Student: A tyrosine sits at one end of a helix in the target, 2-amino-4-hydroxy-6-hydroxymethyldihydropteridine pyrophosphokinase from Caldimicrobium thiodismutans. How does this 64-residue minibinder meet that surface?

Target: MKRGDKKACYPEKLNRVYLSLGTNLGDRLENLKRAIQLLKRLPLFIEATSKIYETAPLYFETSNRFFNMVIQIKTSLSPYALFLELKKIEFLMGRIKEERLTDRPIDLDIIFYEDLTLEGKILQIPHPRAYERAFVMIPLCEIAPNFSEPLSGKKIYELCKERERLFESQEILPLLGEKVI

Starting binder: MSTLEEFVEILYELVEEAKLPDKMRELVSEVEEKVKNGEPDVDEAQLDLFEALDAALYAQDRRQ

Backbone model:
């Protein structure tokens, strides 16, 4: 393909993607705001944002509580191009002065990319652990209840209903009144 | 493992999994050596590598 030769053009394809944002380090609200600002510099449009949810840490591994949210975007970036951009943001936000971080202040994950199934070593779409995580599914159900996910064909609201008891056990609560956009 | 070492490993896997040209693996390797040697220009080399990876992914996507 010749770069820039799109004069007989079709519109650039925009792909619907759901991203998970999570943070449990430092100023968590500011981390989400910065991640959103950095995402906006990419060739994408943010179409919806969930509330921010606060969740208990996974047992025994940390005492810090998470802030989580999900966003819906449209992007012309391919799956691996988007993956690289997300990793660049995570790396950029993980830097402190002269020393390397041992933790990251932000996690950015692709949950769904259209109806794609991709089973790579470093990139798996749909995200394989999303379906059991209240901090992904509850915000996702808020903004995309009628999305049909590609593994089962079920709508997100059906999955959330089926897993209601599981998600209740994960102690997820919306952080009311806070905005990152 | 340091955050930079972690990202270098992710970049190796990206080159393999996205089937990018062997040149990209060579560039990742050059950054890895700078990290191991504590070279002063490692941050700049990493930014240059990111630009090369972006271009390679863009070019590959457009050939399809």
């Amino acid at each position: 393909m010749k770069r820039g030769d799109k004069k007989a053009c079709y519109p650039e394809k925009l792909n619907r993607v759901y991203l998970s944002l999570g943070t449990n380090l430092g100023d968590r609200l500011e981390n989400l705001k910065r991640a959103i600002q950095l995402l906006k510099r990419l060739p994408l449009f943010i179409e919806a944002t969930s509330k921010i949810y606060e969740t208990a840490p996974l047992y025994f591994e940390t005492s810090n509580r998470f802030f989580n949210m999900v966003i819906q975007i449209k992007t012309s970036l391919s799956p691996y191009a988007l993956f690289l951009e997300l990793k660049k943001i995570e790396f950029l936000m993980g830097r402190i002065k002269e020393e390397r971080l041992t933790d990251r202040p932000i996690d950015l994950d692709i949950i769904f990319y259209e109806d794609l199934t991709l089973e790579g070593k470093i990139l798996q779409i749909p995200h394989p652990r999303a379906y059991e995580r209240a901090f992904v599914m509850i915000p996702l159900c808020e903004i995309a209840p009628n999305f049909s996910e590609p593994l089962s064909g079920k709508k997100i609201y059906e999955l959330c209903k089926e897993r209601e008891r599981l998600f209740e056990s994960q102690e997820i609560l919306p952080l009311l009144g806070e905005k990152v956009i | 493992m340091s955050t930079l070492e972690e990202f270098v490993e992710i970049l190796y896997e990206l080159v393999e999994e996205a089937k990018l040209p062997d040149k990209m693996r060579e560039l990742v390797s050059e950054v890895e050596e700078k990290v191991k040697n504590g070279e002063p220009d490692v941050d700049e080399a990493q930014l240059d590598l990111f630009e090369a990876l972006d271009a390679a992914l863009y070019a590959q996507d457009r050939r399809q």

Tutor: Its first and third helices lie against the target helix bearing that tyrosine, Tyr80, and reach nearby loops. All structures and outcomes here are computed, with nothing measured in a lab. Each variant is compared with the parent sequence, meaning the best design so far.

Student: Could E17V boost the binder's affinity?

Tutor: No, predicted binding falls sharply. Glu17, in helix 1, hydrogen-bonds to the target's Tyr80 and the backbone of Lys121, Ile122 and Leu123. Valine's side chain cannot make those bonds, which may be why no reliable binding arrangement emerges.

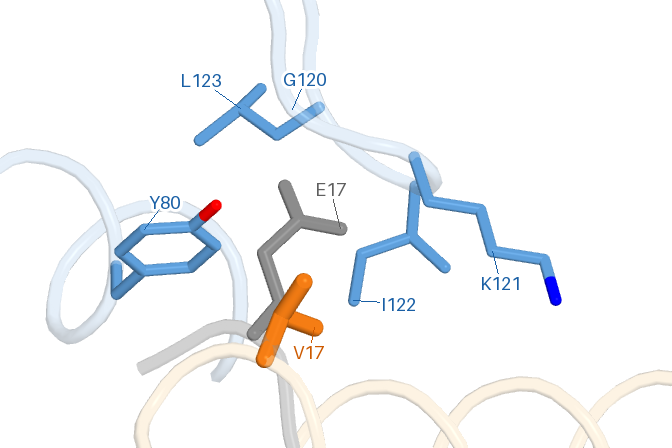
E17V near Tyr80 and Gly120 to Leu123, with the old side chain gray, the new one orange and target residues blue. In every panel, a dashed line is a polar contact in that particular model; only those that persist from model to model count as bonds in the text.

Student: Give me a call on Q46L: keep, cut, or indifferent?

Tutor: Keep; modelled binding improves, and this becomes the parent sequence. Both side chains rest on target Phe91 from helix 3, but nonpolar leucine probably suits the aromatic ring better than a polar amide does.

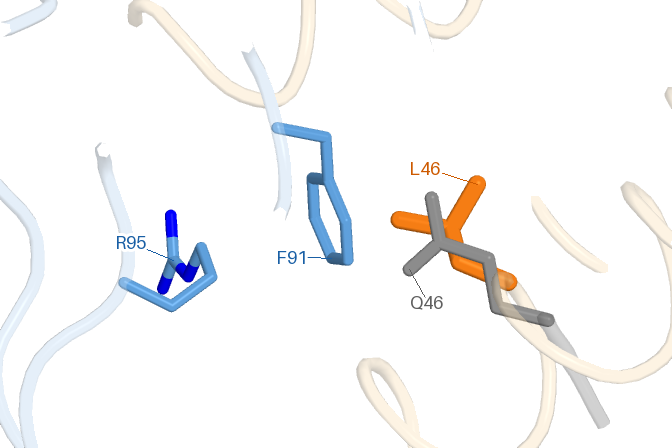
Q46L beside target Phe91 and Arg95.

Student: Say we put L46E into the binder. Gain, loss, or no real change?

Tutor: A predicted loss. Glutamate still touches target Phe91 and adds a salt bridge to Arg95, but binder Phe50 loses its Phe91 contact. Nonpolar packing seems worth more here than the charge pair.

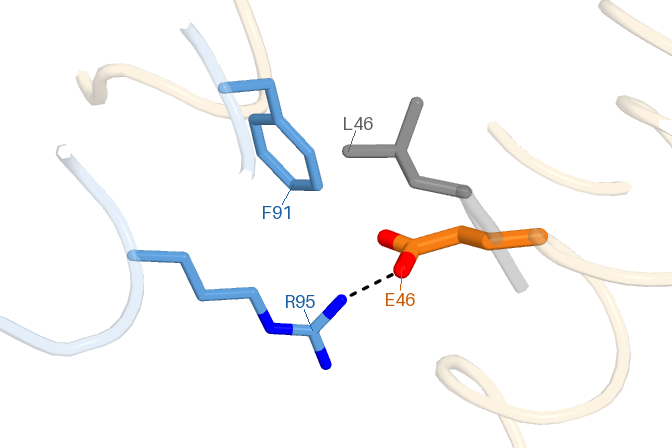
L46E beside target Phe91 and Arg95.

Student: Compare E13D with the parent sequence: which binds more tightly?

Tutor: Neither; they are predicted to be equivalent. The shorter acid in helix 1 preserves both the salt bridge to target Lys121 and the packing against Lys121 and Ile122. Glu13 stays.

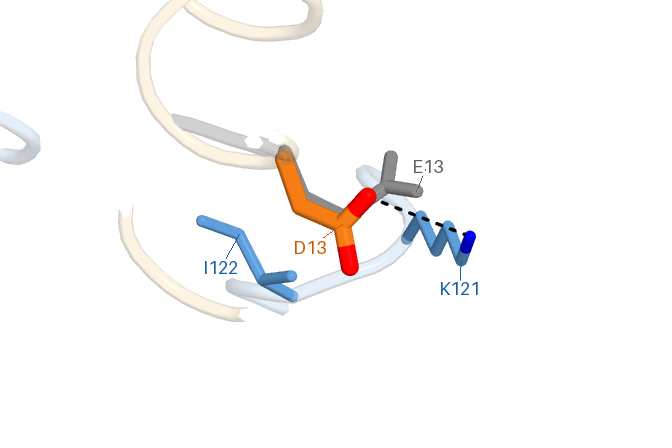
E13D with target Lys121 and Ile122.

Student: Could T3W strengthen binding?

Tutor: No, it is expected to stay level. In the parent sequence, Thr3, early in helix 1, hydrogen-bonds to the target backbone at Leu101 and Thr102 and touches Arg104. Tryptophan instead lies against Phe91, Arg95 and Arg104, apparently an even trade.

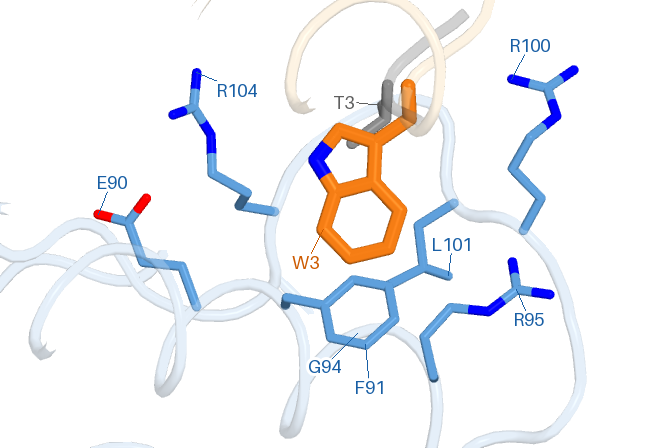
T3W among target residues including Phe91, Arg95, Leu101 and Arg104.

Student: Keep, cut, or indifferent on E13A?

Tutor: Indifferent; computed binding is flat. Alanine retains contact with target Ile122 but gives up Lys121, suggesting that the salt bridge contributes little.

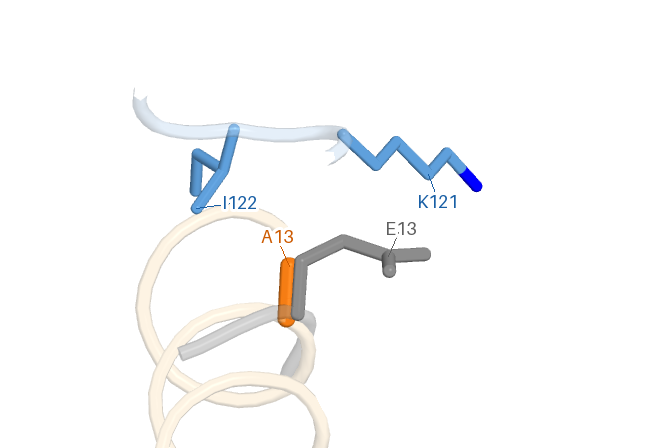
E13A with target Lys121 and Ile122.

Student: Suppose we introduce T3R. Gain, loss, or no real change?

Tutor: No real change is predicted. Threonine's hydrogen bonds go, and arginine only grazes target Leu101 and Asp103, so those bonds look dispensable.

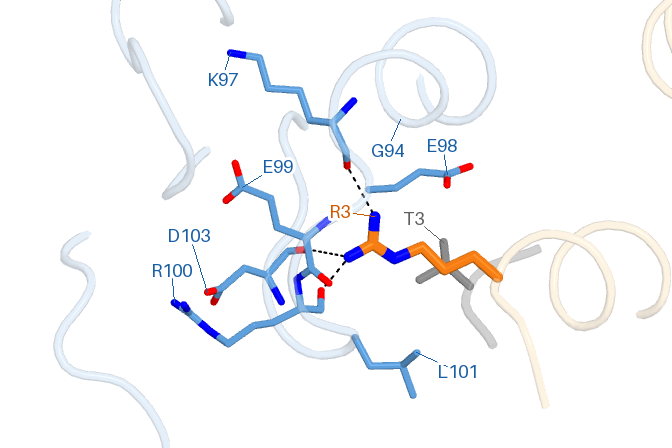
T3R near the target stretch from Lys97 to Leu101, plus Asp103.

Student: Which binds more tightly, the T3D variant or the parent sequence?

Tutor: Neither, by prediction. Aspartate gives up threonine's contacts and merely brushes target Asp103, while binder Glu17 loses its bond to target Leu123. Position 3 appears tolerant, and Thr3 stays.

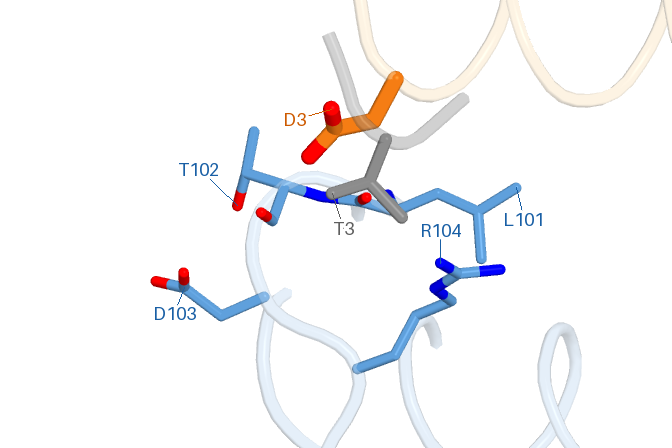
T3D beside target Leu101 to Arg104.

Student: Could L14M raise affinity?

Tutor: No, modelled binding holds steady. Leu14, in helix 1, nestles against target Tyr80, Leu84 and Ile122, whereas methionine meets Phe83 and Leu84. One hydrophobic side chain seems able to replace the other, and leucine is retained.

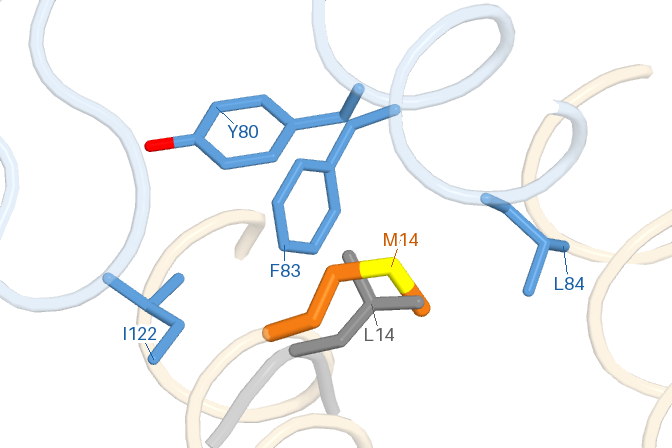
L14M with target Tyr80, Phe83, Leu84 and Ile122.

Student: What is your call on L57D?

Tutor: Cut; predicted binding worsens greatly. Leu57, in helix 3, covers target Tyr80 and Leu84, while aspartate finds no lasting contact. The binder shifts, bringing its Tyr58 onto target Tyr80 and Ala81 but separating its Phe50 from Phe91 and its Asp61 from Ser78. A charge probably fits poorly on this nonpolar patch.

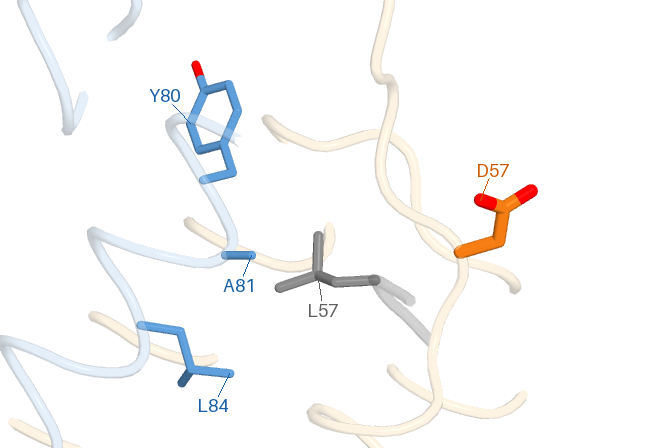
L57D with target Tyr80, Ala81 and Leu84.

Student: Say we make the substitution L14Q. Gain, loss, or neither?

Tutor: A large predicted loss. Leucine's packing against target Tyr80, Leu84 and Ile122 gives way to a complex too uncertain to describe. Since similarly sized methionine is tolerated, glutamine's polarity is the likely problem.

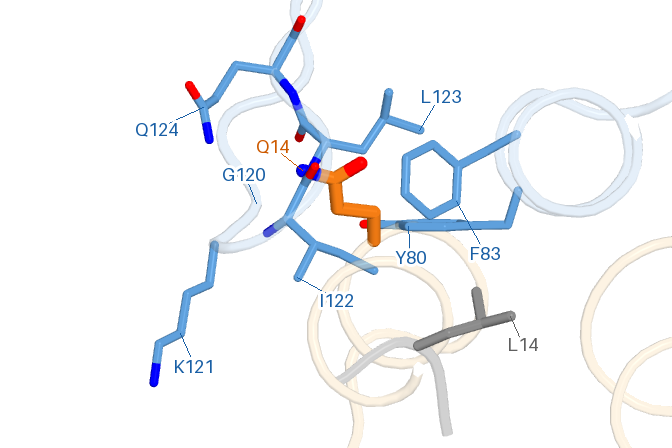
L14Q, with the variant laid onto the parent sequence's pose, near target Tyr80, Phe83 and Gly120 to Gln124.

Student: Between I10A and the parent sequence, which holds the target better?

Tutor: The parent sequence is expected to. Ile10, in helix 1, leans on target Phe83 and Lys87, while alanine scarcely reaches Ile122. The binder's Thr3 also loses target Thr102, and its Leu14 loses Ile122. Alanine is probably too small to fill the space.

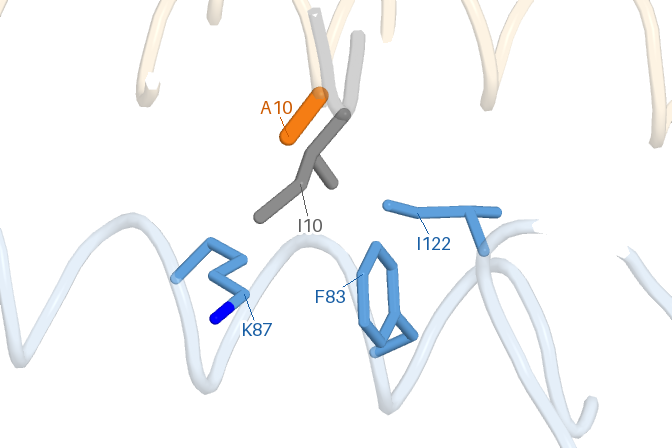
I10A with target Phe83, Lys87 and Ile122.

Student: Might D43N improve binding?

Tutor: No, computed binding stays about level. Asp43, in helix 3, forms a salt bridge with target Arg95, whereas neutral asparagine only skims Phe91 and Arg95. That charge pair also looks optional, though Asp43 remains.

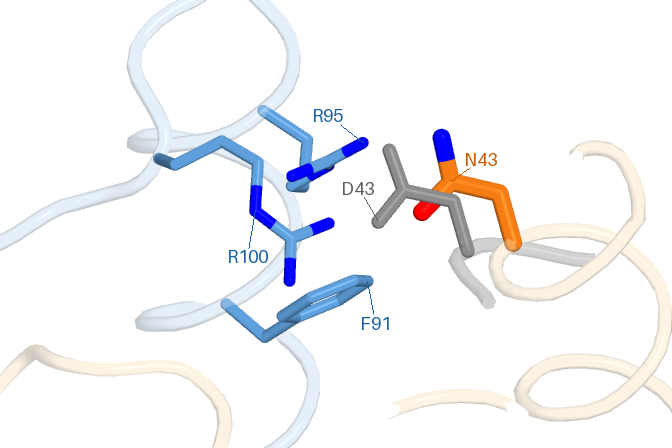
D43N with target Phe91, Arg95 and Arg100.

Student: Is L11V a keep, a cut, or indifferent?

Tutor: Cut; modelled binding is far worse. Leu11, in helix 1, hardly meets target Leu84, and valine makes no consistent contact. Binder Leu14 swaps target Tyr80 for Phe83, and binder Thr3 loses Thr102. The direct contacts don't explain so large a drop; perhaps Leu11 supports the binder's own packing.

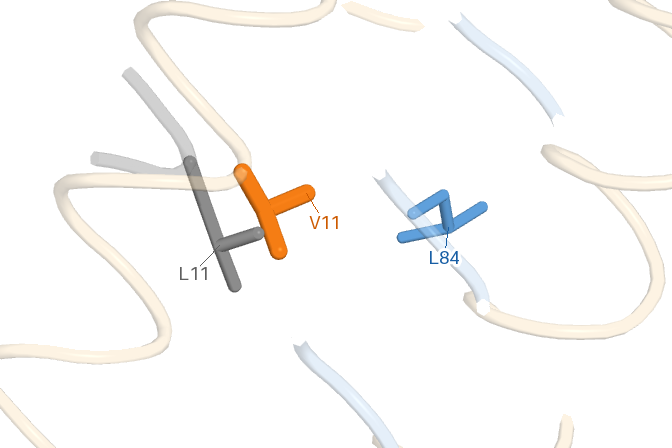
L11V beside target Leu84.

Student: If we build in A18E, is that a gain, a loss, or no real change?

Tutor: A heavy loss, as predicted. Ala18, in helix 1, sits against target Tyr80, but glutamate has no stable partner. The binder repositions, and its Glu17 stops packing against target Tyr80 and Gly120. Added bulk, charge or both may be responsible.

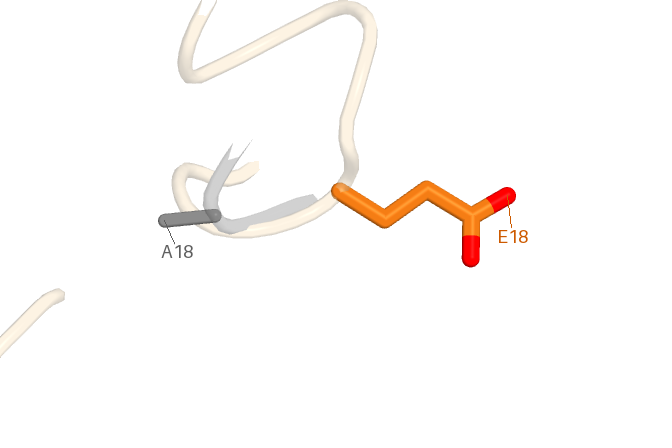
A18E, with the old binder laid onto the new pose and no target residue close enough to draw.

Student: Compare E13H with the parent sequence: which is tighter?

Tutor: Neither; the predictions look alike. Histidine touches target Lys121 and Ile122 without the salt bridge. Binder Leu14 loses target Ile122 and binder Glu17 its bond to Leu123, at no apparent cost.

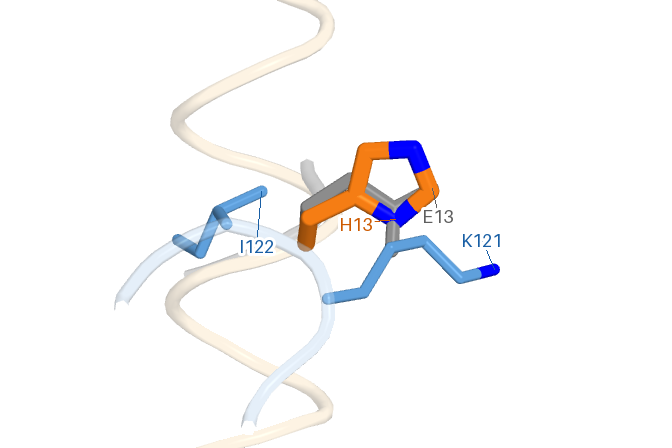
E13H with target Lys121 and Ile122.

Student: Could I10N boost affinity?

Tutor: No, it is predicted to reduce binding. Asparagine gives up target Phe83 and Lys87 for a glancing touch on Ile122, which binder Leu14 no longer contacts. As with alanine, the missing hydrophobic bulk is a plausible cause.

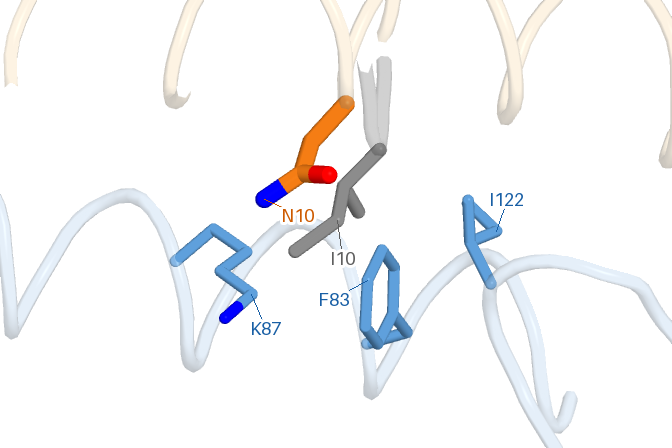
I10N with target Phe83, Lys87 and Ile122.

Student: Give me a call on E17D: keep, cut, or indifferent?

Tutor: Keep; predicted binding improves. Aspartate preserves the hydrogen bonds to target Tyr80 and the backbone of Lys121 to Leu123, and adds packing against Ile122. Binder Ile10 also gains Ile122, while binder Leu14 loses it. The shorter acid may seat this loop more snugly while supplying the bonding groups that valine lacks.

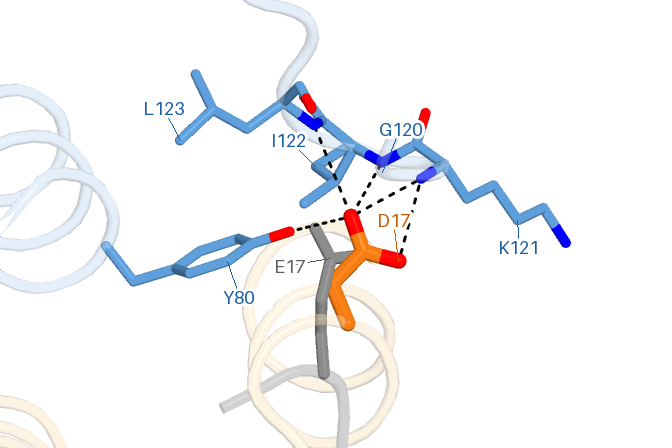
E17D near target Tyr80 and Gly120 to Leu123.

Student: Which design comes out best overall?

Tutor: The one carrying Q46L and E17D. It is predicted to bind far better than the starting binder, with a confidently modelled interface.

Final binder: MSTLEEFVEILYELVEDAKLPDKMRELVSEVEEKVKNGEPDVDEALLDLFEALDAALYAQDRRQ

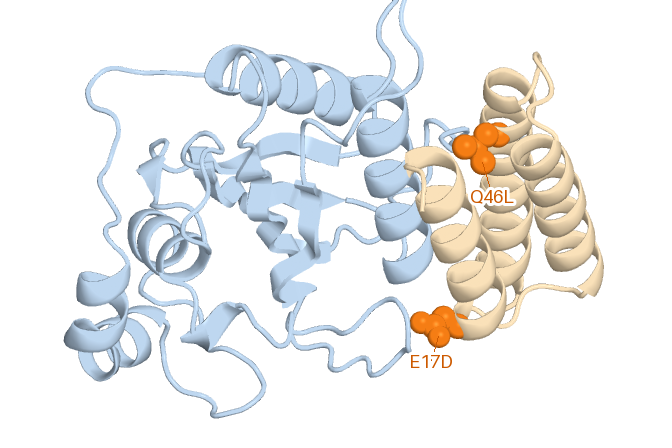
The whole final complex, with the target pale blue, the binder pale orange and the side chains changed by Q46L and E17D as orange spheres.

Student: So what does this target want from a binder?

Tutor: The predictions favor one polar anchor beside a hydrophobic strip. The anchor is an acid at binder position 17, preferably aspartate, bonding to target Tyr80 and the backbone of Lys121 to Leu123.

Along the strip, they favor sizeable nonpolar binder side chains: isoleucine at 10 against target Phe83 and Lys87, leucine or methionine at 14 against Leu84, leucine at 57 against Tyr80 and Leu84, and leucine at 46 against Phe91. They also favor keeping the binder's small Ala18 and its Leu11, despite the latter's slight contact.

Binder positions 3 and 13 accept varied side chains, and 43 accepts asparagine, so the salt bridges at 13 and 43 seem to matter little. For predicted binding, avoid shrinking positions 10 or 11, putting glutamate at 18, removing the hydrogen-bonding group at 17, or placing polar or charged side chains on the hydrophobic strip.